Designing a minibinder for an ABM domain-containing protein

This site on an ABM domain-containing protein from the Terrabacteria group mixes two kinds of chemistry. Leucine, proline and several glycines offer nonpolar surface and bare backbone, while side chains of both charges lie among them. A binder, here a helical one of 93 residues, has to accommodate both.

Target sequence: MIEFIWEVVVKKDGRGQFELAFGPGGAWSKLFAKCPGFRGTTLLRGTRDLQRYLVIDVWDSEGQREQSLAELETEYEKLQAALGAWTESIVELGVYRVLAEGTVRSRSFTQRSEKRAPPRRIR

Starting binder sequence: NVEAAKNIMKKLRKRGKAAKKILKKLSPKERKKVLKAFLKLLAFAIDIIEAAAEKNEDDNGDDTEILEDYMEEIFEMGSEVWELLEENEEEKQ

In silico complex, binder last:
């Protein structure tokens, strides 16, 4: 798996629009949902700088992403234009290979019995 | 504050229900306008909820959970609106 990591500084009055577009089920994820090799997007906001976000796109490979962006060029350009209206800066931090994923699981979460309420995941 | 967040969520739910009742009767152009207007309301609601969360710095657990639940609800509404916008674009073909 390959992660594409962006740092975005969002205008104060654009935070809601940005989060809506890049949040769960938002326009960004829906654009790529039909693309082979797209796994999803993680949206992070700074705990101290509430206008600073990380956007992490997860793909099976860099080549699959490049092909998908070429096929979706028009729609991708529309989202980038909207993004520009909400943001002060966009910086590509880089492309990273996932070597390992550690899960921190509390033993208090009994997965067999947790099919009703979503668990609290407050960091 | 949390009261403002509660009020905007009530408004969202009411507007969402009203919009669903009329969407089938609207032309594709009218549907797009209604859906985009609702997206702007959702974005505004996010700003209100985040402002309430910032003022709740003492980590009142009940209020924090309420605000997080509102955010999840907003994202679910947003996902539905984006899906409807996509369907509306296909219908214009």
């Amino acid at each position: 798996m390959i992660e594409f990591i962006w740092e975005v500084v969002v205008k104060k009055d654009g935070r809601g629009q940005f989060e809506l577009a890049f949040g769960p089920g938002g326009a960004w994820s829906k654009l790529f949902a039909k693309c082979p090799g797209f796994r999803g997007t993680t949206l992070l906001r700074g705990t101290r700088d509430l206008q600073r976000y990380l956007v992490i796109d997860v793909w099976d490979s860099e080549g699959q992403r490049e092909q998908s962006l070429a096929e979706l060029e028009t729609e991708y350009e529309k989202l980038q234009a909207a993004l520009g209206a909400w943001t002060e800066s966009i910086v590509e931090l880089g492309v990273y290979r996932v070597l390992a994923e550690g899960t921190v699981r509390s033993r208090s979460f009994t997965q067999r019995s947790e099919k009703r309420a979503p668990p609290r995941r407050i960091r | 504050n949390v009261e403002a967040a509660k009020n905007i969520m009530k408004k969202l739910r009411k507007r969402g229900k009203a919009a669903k009742k009329i969407l089938k009767k609207l032309s594709p152009k009218e549907r797009k306008k209604v859906l985009k207007a609702f997206l702007k309301l959702l974005a505004f609601a996010i700003d209100i909820i985040e402002a309430a969360a910032e003022k709740n710095e003492d980590d009142n657990g009940d209020d924090t959970e309420i605000l997080e639940d509102y955010m999840e609800e907003i994202f679910e509404m947003g996902s539905e609106v984006w899906e409807l916008l996509e369907e509306n674009e296909e219908e214009k073909q």

All structures and effects described here come from computed predictions of the interface, not from measurements. Each step makes substitutions in the best binder so far, called the reference, and is compared with it.

Step 1. Gly78→Met puts a long side chain on binder helix 3, where the glycine only grazes target Leu20. For this variant, the predicted strength of binding shrinks, and the starting design remains the reference. No reliable pose emerges, so the cause is uncertain, but there may be too little room for methionine.

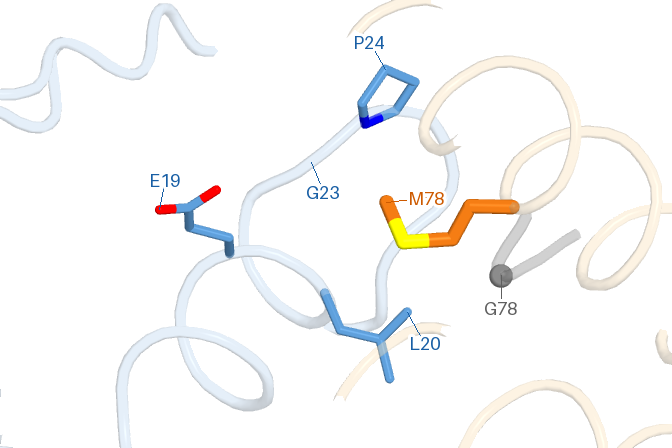
Gly78→Met near target Glu19, Leu20, Gly23 and Pro24, with the old side chain gray, the new one orange and target residues blue. Only one of the repeated predictions is pictured each time, with dashes for its possible hydrogen bonds; the discussion ignores those that don't recur across predictions.

Step 2. Glu50→Arg on helix 2 comes with Trp82→Thr on helix 3. Glu50 forms salt bridges with target Arg15 and Arg45 but lies near the like-charged Glu19, while Trp82 rests on target Gly26, Ala27 and Lys30. The variant is predicted to bind more tightly and becomes the reference. In a shifted pose, Arg50 pairs with target Glu19, and although it lies near target Arg45, that residue gains binder Glu54 as a partner. Thr82 keeps only the contact with target Lys30. Better charge pairing is a plausible cause, but neither substitution is tested alone.

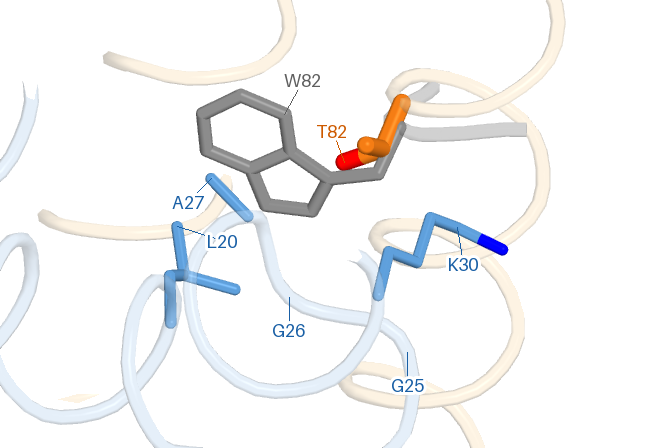
Trp82→Thr beside target Gly26, Ala27 and Lys30.

Step 3. Glu65→Lys and Phe75→Gly both fall on helix 3. Glu65 has no lasting target contact, whereas Phe75 lies against target Leu20, Gly23 and Pro24. The pair seems to diminish predicted affinity greatly and is dropped. The variant cannot be placed on the target with confidence. Removing the ring probably uncovers the nonpolar patch, though the charge reversal may contribute.

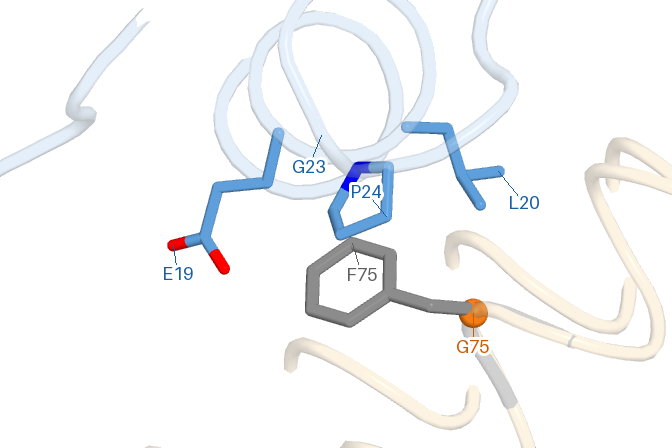
Phe75→Gly, laid onto the reference pose, with target Glu19, Leu20, Gly23 and Pro24.

Step 4. Ile46→Leu alters a helix 2 residue that sits against target Gly16, Glu19 and Leu20. Compared with the reference, it produces looser predicted binding, so isoleucine stays. The pose moves, and leucine reaches only target Leu20. Since the two side chains are isomers, shape is the likely issue: branching close to the backbone appears to suit this surface.

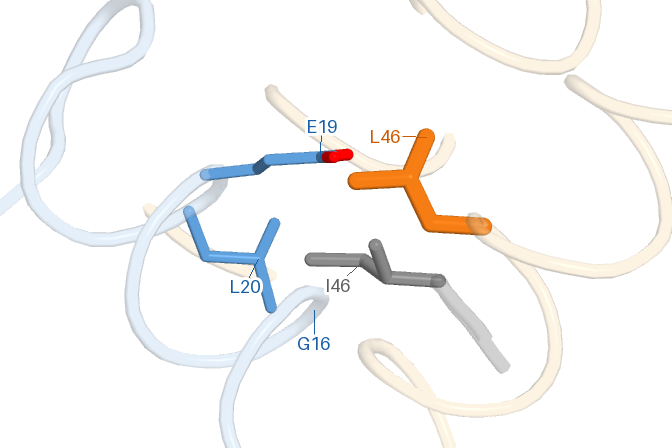
Ile46→Leu with target Gly16, Glu19 and Leu20.

Step 5. Lys40→Arg changes a helix 2 residue that brushes target Gln17, and Asp69→Gly a helix 3 residue with no stable target contact. With both, the modelled complex seems about as tightly bound, and the reference stands. Neither position gains a contact. A salt bridge from binder Glu83 to target Lys30 disappears, which suggests that it matters little.

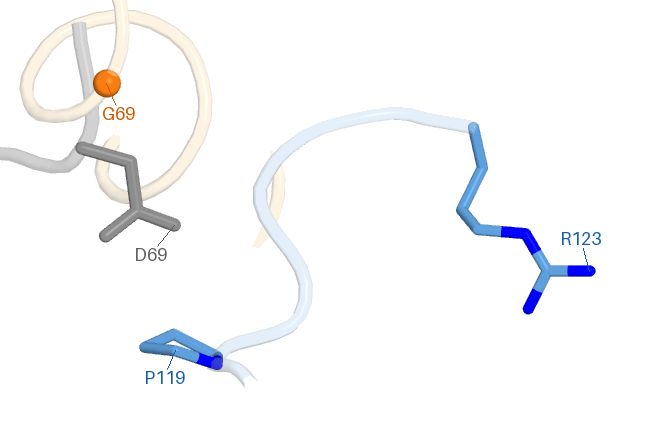
Asp69→Gly with target Pro119 and Arg123.

Step 6. Arg50→His replaces the binder's salt-bridge partner for target Glu19. All told, the variant is predicted to bind more weakly, and arginine is kept. Histidine hydrogen-bonds to target Glu19 and lies against both it and target Arg45, while binder Glu83 again loses its bridge. A shorter, mostly neutral side chain is probably a poorer match for the carboxylate than a full positive charge.

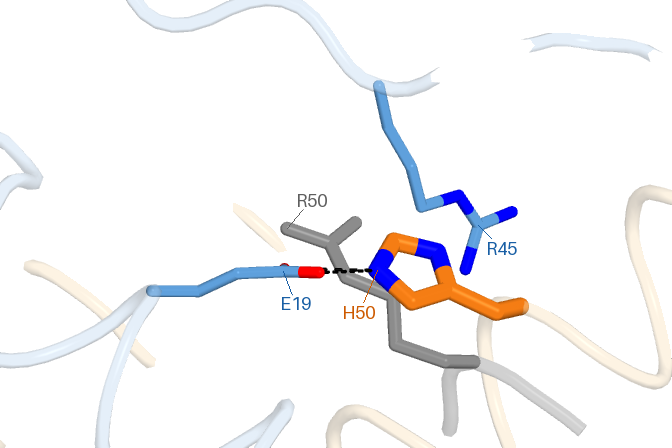
Arg50→His with target Glu19 and Arg45.

Step 7. Ala19→Leu enlarges a residue on binder helix 1 that makes no consistent contact with the target. Computed binding strength grows, and this variant becomes the reference. The pose shifts, but the leucine has no steady target partner either, so its contacts do not explain the gain. It may alter how the binder's own helices pack.

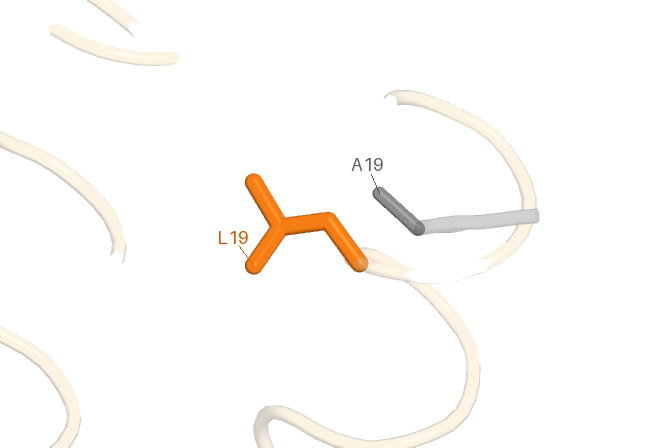
Ala19→Leu in the binder, with no target residue close enough to draw.

Step 8. Glu65→Pro and Ile74→Phe are made together on helix 3. In the current pose, Glu65 forms a salt bridge with target Arg112, and Ile74 skims target Leu20. The prediction is that this binder is likely looser than the reference, so it is set aside. The Arg112 bridge is gone, phenylalanine adds no real contact, and binder Ser79 and Glu83 both let go of target Lys30. Proline, which lacks a backbone amide hydrogen, may also disturb the helix, though the two substitutions cannot be separated.

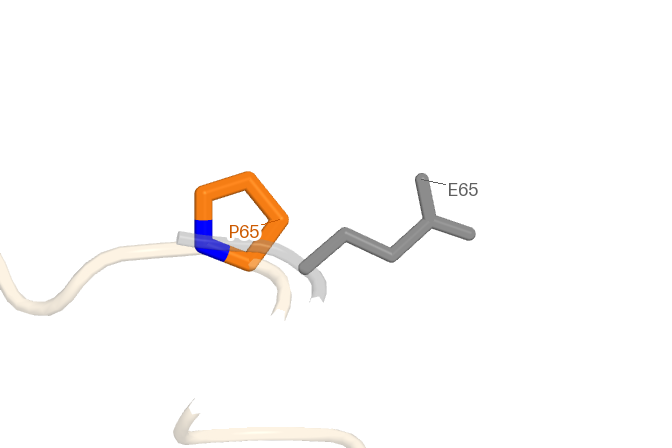
Glu65→Pro, with the old binder laid onto the new pose and no target residue near enough to draw.

Step 9. Ala51→Asp and Glu54→Asp lie a turn apart on helix 2. Ala51 has no regular target partner, while Glu54 pairs with target Arg45 and leans on target Leu50. Together they seem to enhance predicted affinity, and both are carried forward. Asp54 keeps the salt bridge but gives up the leucine contact, and Asp51 makes no steady contact. The contacts offer no clear explanation, although a shorter acid may hold the bridge at less cost in flexibility.

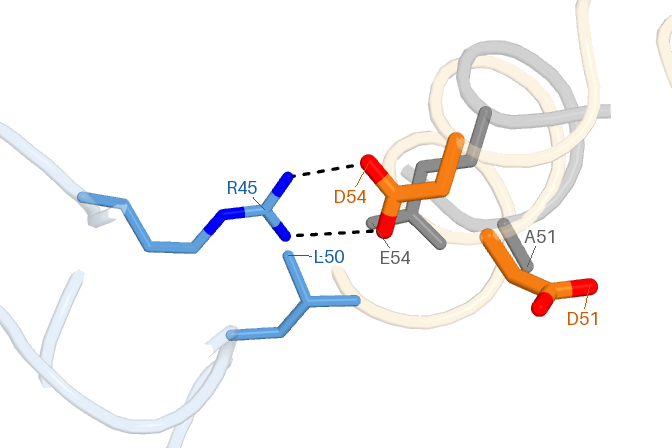
Glu54→Asp and Ala51→Asp with target Arg45 and Leu50.

Step 10. Glu68→Asp, Glu76→Pro and Glu86→Asp change three helix 3 glutamates, of which only Glu86 even grazes the target, at Lys30. Set against the reference, they produce far looser predicted binding and are discarded. None of the new residues holds a target contact. The pose shifts and binder Ser79 loses its hydrogen bond to target Lys30, although binder Asp51 and Asp54 gain bridges to target Arg15. The likeliest culprit is the proline, which could distort the helix right beside Phe75.

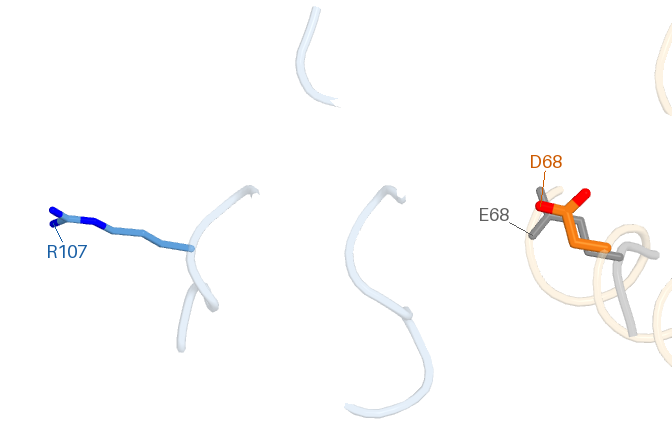
Glu68→Asp with target Arg107.

Step 11. Ala43→Gly is combined with Ile46→Leu on helix 2. Ala43 rests on target Gly16 and Gln17, and Ile46 on target Gly16, Glu19 and Leu20. The modelled complex seems far more loosely bound, leaving the reference unchanged. Gly43 makes only glancing contacts, Leu46 again reaches just target Leu20, and binder Asp47 and Arg50 sit near like charges on target Glu19 and Arg45, respectively. Thinner packing over target Gly16, together with this repulsion, may account for the loss.

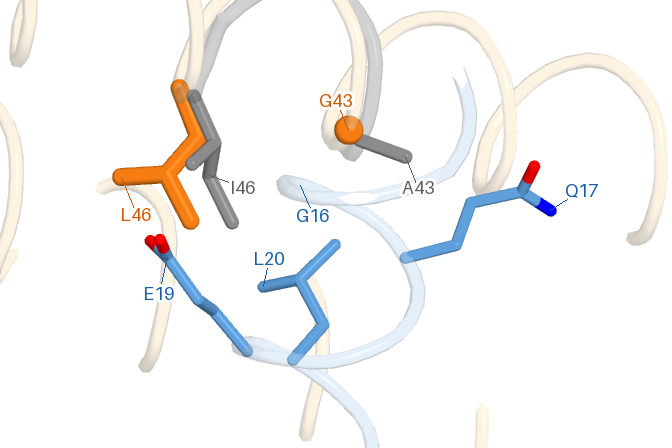
Ile46→Leu and Ala43→Gly with target Gly16, Gln17, Glu19 and Leu20.

Step 12. Asp54→Glu lengthens the binder's partner for target Arg45, and Glu72→Val replaces a helix 3 residue without a steady target contact. Overall, the variant is expected to bind much more weakly and is not kept. Glu54 bridges target Arg15 and Arg45 and touches target Leu50, while Val72 finds no partner. Binder Ser79 loses its bond to target Lys30, and binder Arg50 nears target Arg45. These mixed changes hardly explain so large a drop; valine's low helix propensity may play a part.

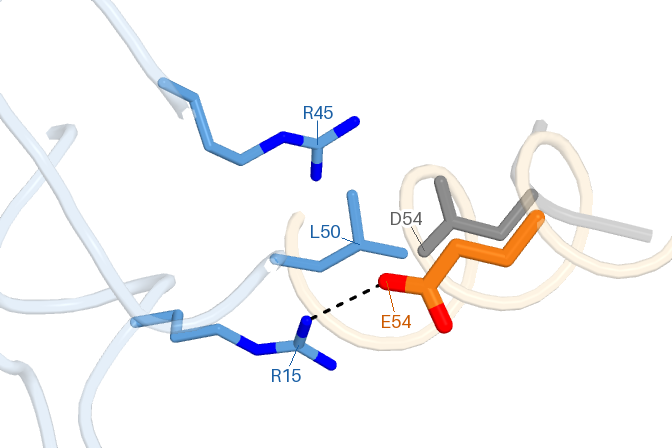
Asp54→Glu with target Arg15, Arg45 and Leu50.

Step 13. Ala43→Gly and Asp47→Asn on helix 2 come with Glu89→Asp on helix 3. Ala43 touches target Gly16 and Gln17, Asp47 hydrogen-bonds to the backbone of that glycine, and Glu89 has no lasting contact. Predicted binding strength grows, and all three enter the reference. Asn47 bonds to the backbone of target Asp13 and Gly16 and lies against target Arg15. Gly43 only brushes the target, and Asp89 has no partner. The backbone of binder Leu39 now bonds to target Gln17, and binder Asp51 pairs with target Arg15. A neutral amide that both donates and accepts hydrogen bonds plausibly suits this backbone, and glycine may allow a closer approach, but no substitution is isolated.

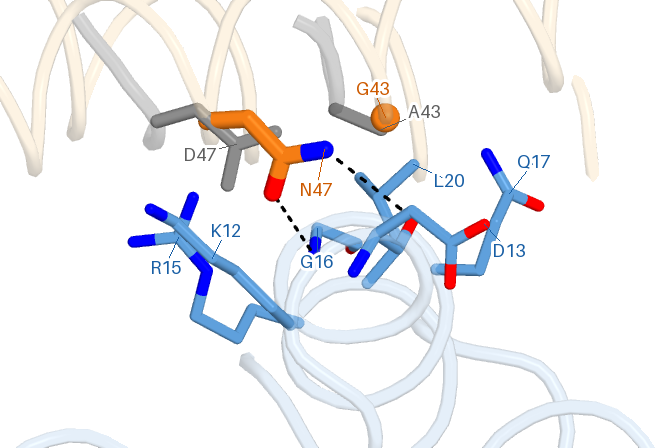
Asp47→Asn and Ala43→Gly with target Asp13, Arg15, Gly16 and Gln17.

Step 14. Glu72→Asp shortens a helix 3 acid that has no stable contact with the target. The computed result is a binder likely on par with the reference, which is retained. Aspartate makes no steady contact either, so keeping the charge at an unengaged position presumably changes little.

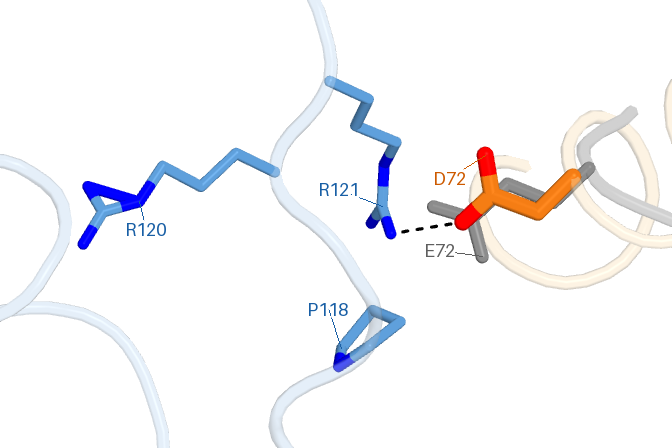
Glu72→Asp with target Pro118, Arg120 and Arg121.

Step 15. Lys40→Ala, Asp59→Asn and Gly78→Ser affect helix 2, a loop and helix 3. Lys40 lightly touches target Gln17, Asp59 has no steady partner, and Gly78 skims target Leu20 and Gly25. The set seems to diminish predicted affinity sharply and is dropped. The new residues make faint contacts at most. In a shifted pose, binder Leu42, Asn47 and Ser79 lose their packing against target Leu20, Arg15 and Gly25, respectively, though binder Thr82 gains a hydrogen bond to the Gly25 backbone. As in step 1, a side chain at position 78 may crowd the interface, but the other substitutions could share the blame.

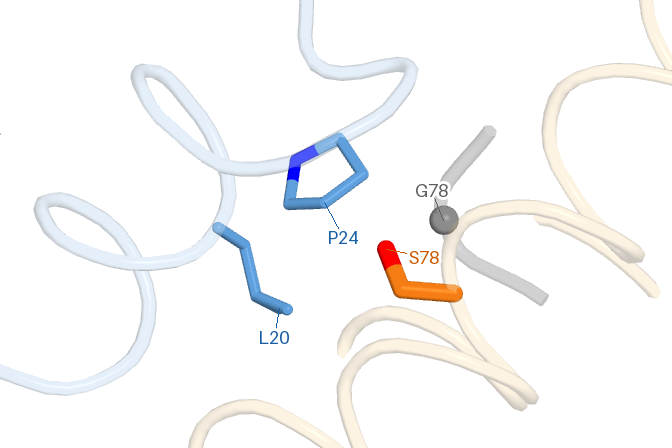
Gly78→Ser with target Leu20 and Pro24.

Step 16. Leu42→Lys and Arg50→Leu are both on helix 2, where Leu42 lies against target Leu20 and Arg50 pairs with target Glu19. Relative to the reference, they produce far looser predicted binding, and neither is kept. Lys42 still meets target Leu20, while binder Leu50 rests on target Arg15 and Arg45. The pose shifts, binder Asp54 trades target Arg45 for Arg15, and binder Leu39 loses its backbone bond. Losing the Glu19 bridge and placing a charge against nonpolar surface probably both hurt.

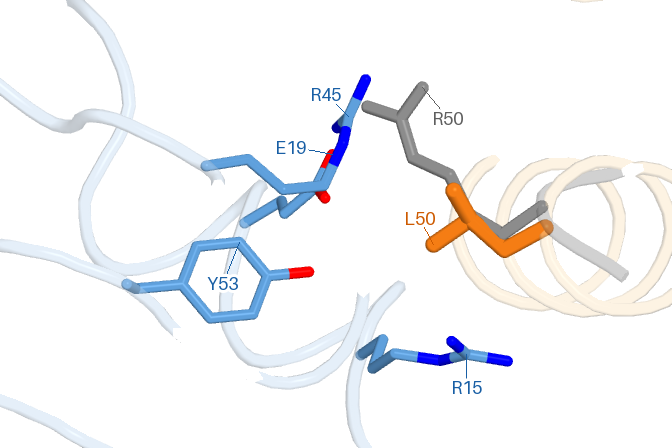
Arg50→Leu with target Arg15, Glu19, Arg45 and Tyr53.

The best design is the reference from step 13, which has a confidently modelled interface and is predicted to bind far better than the start. It carries Ala19→Leu, Ala43→Gly, Asp47→Asn, Glu50→Arg, Ala51→Asp, Glu54→Asp, Trp82→Thr and Glu89→Asp.

Final binder sequence: NVEAAKNIMKKLRKRGKALKKILKKLSPKERKKVLKAFLKLLGFAINIIRDAADKNEDDNGDDTEILEDYMEEIFEMGSEVTELLEENDEEKQ

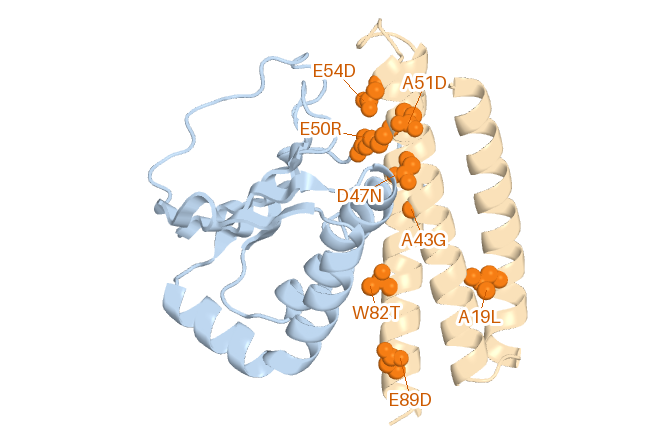
The whole final complex, with the target pale blue, the binder pale orange and side chains that differ from the start as orange spheres.

The predictions favor a nonpolar center around target Leu20, built from binder Leu42, a β-branched Ile46 and an aromatic Phe75 that also covers target Gly23 and Pro24. Along helix 2 they favor matched polar partners: an amide at 47 for the backbone of target Asp13 and Gly16, arginine at 50 for target Glu19, and short acids at 51 and 54 for target Arg15 and Arg45. On helix 3, Ser79, Thr82 and Glu86 meet target Lys30. Single substitutions support binder Ile46, Arg50, Gly78 and, away from the interface, Leu19; the other preferences rest on combined changes or modelled contacts.

The predictions argue against adding a side chain at binder position 78, using leucine at 46 or removing the positive charge at 50. With less certainty, they also argue against losing the ring at 75, placing a charge at 42 or putting proline in helix 3. Extra salt bridges do not by themselves ensure tighter predicted binding, especially when they come with substitutions that may unsettle a helix.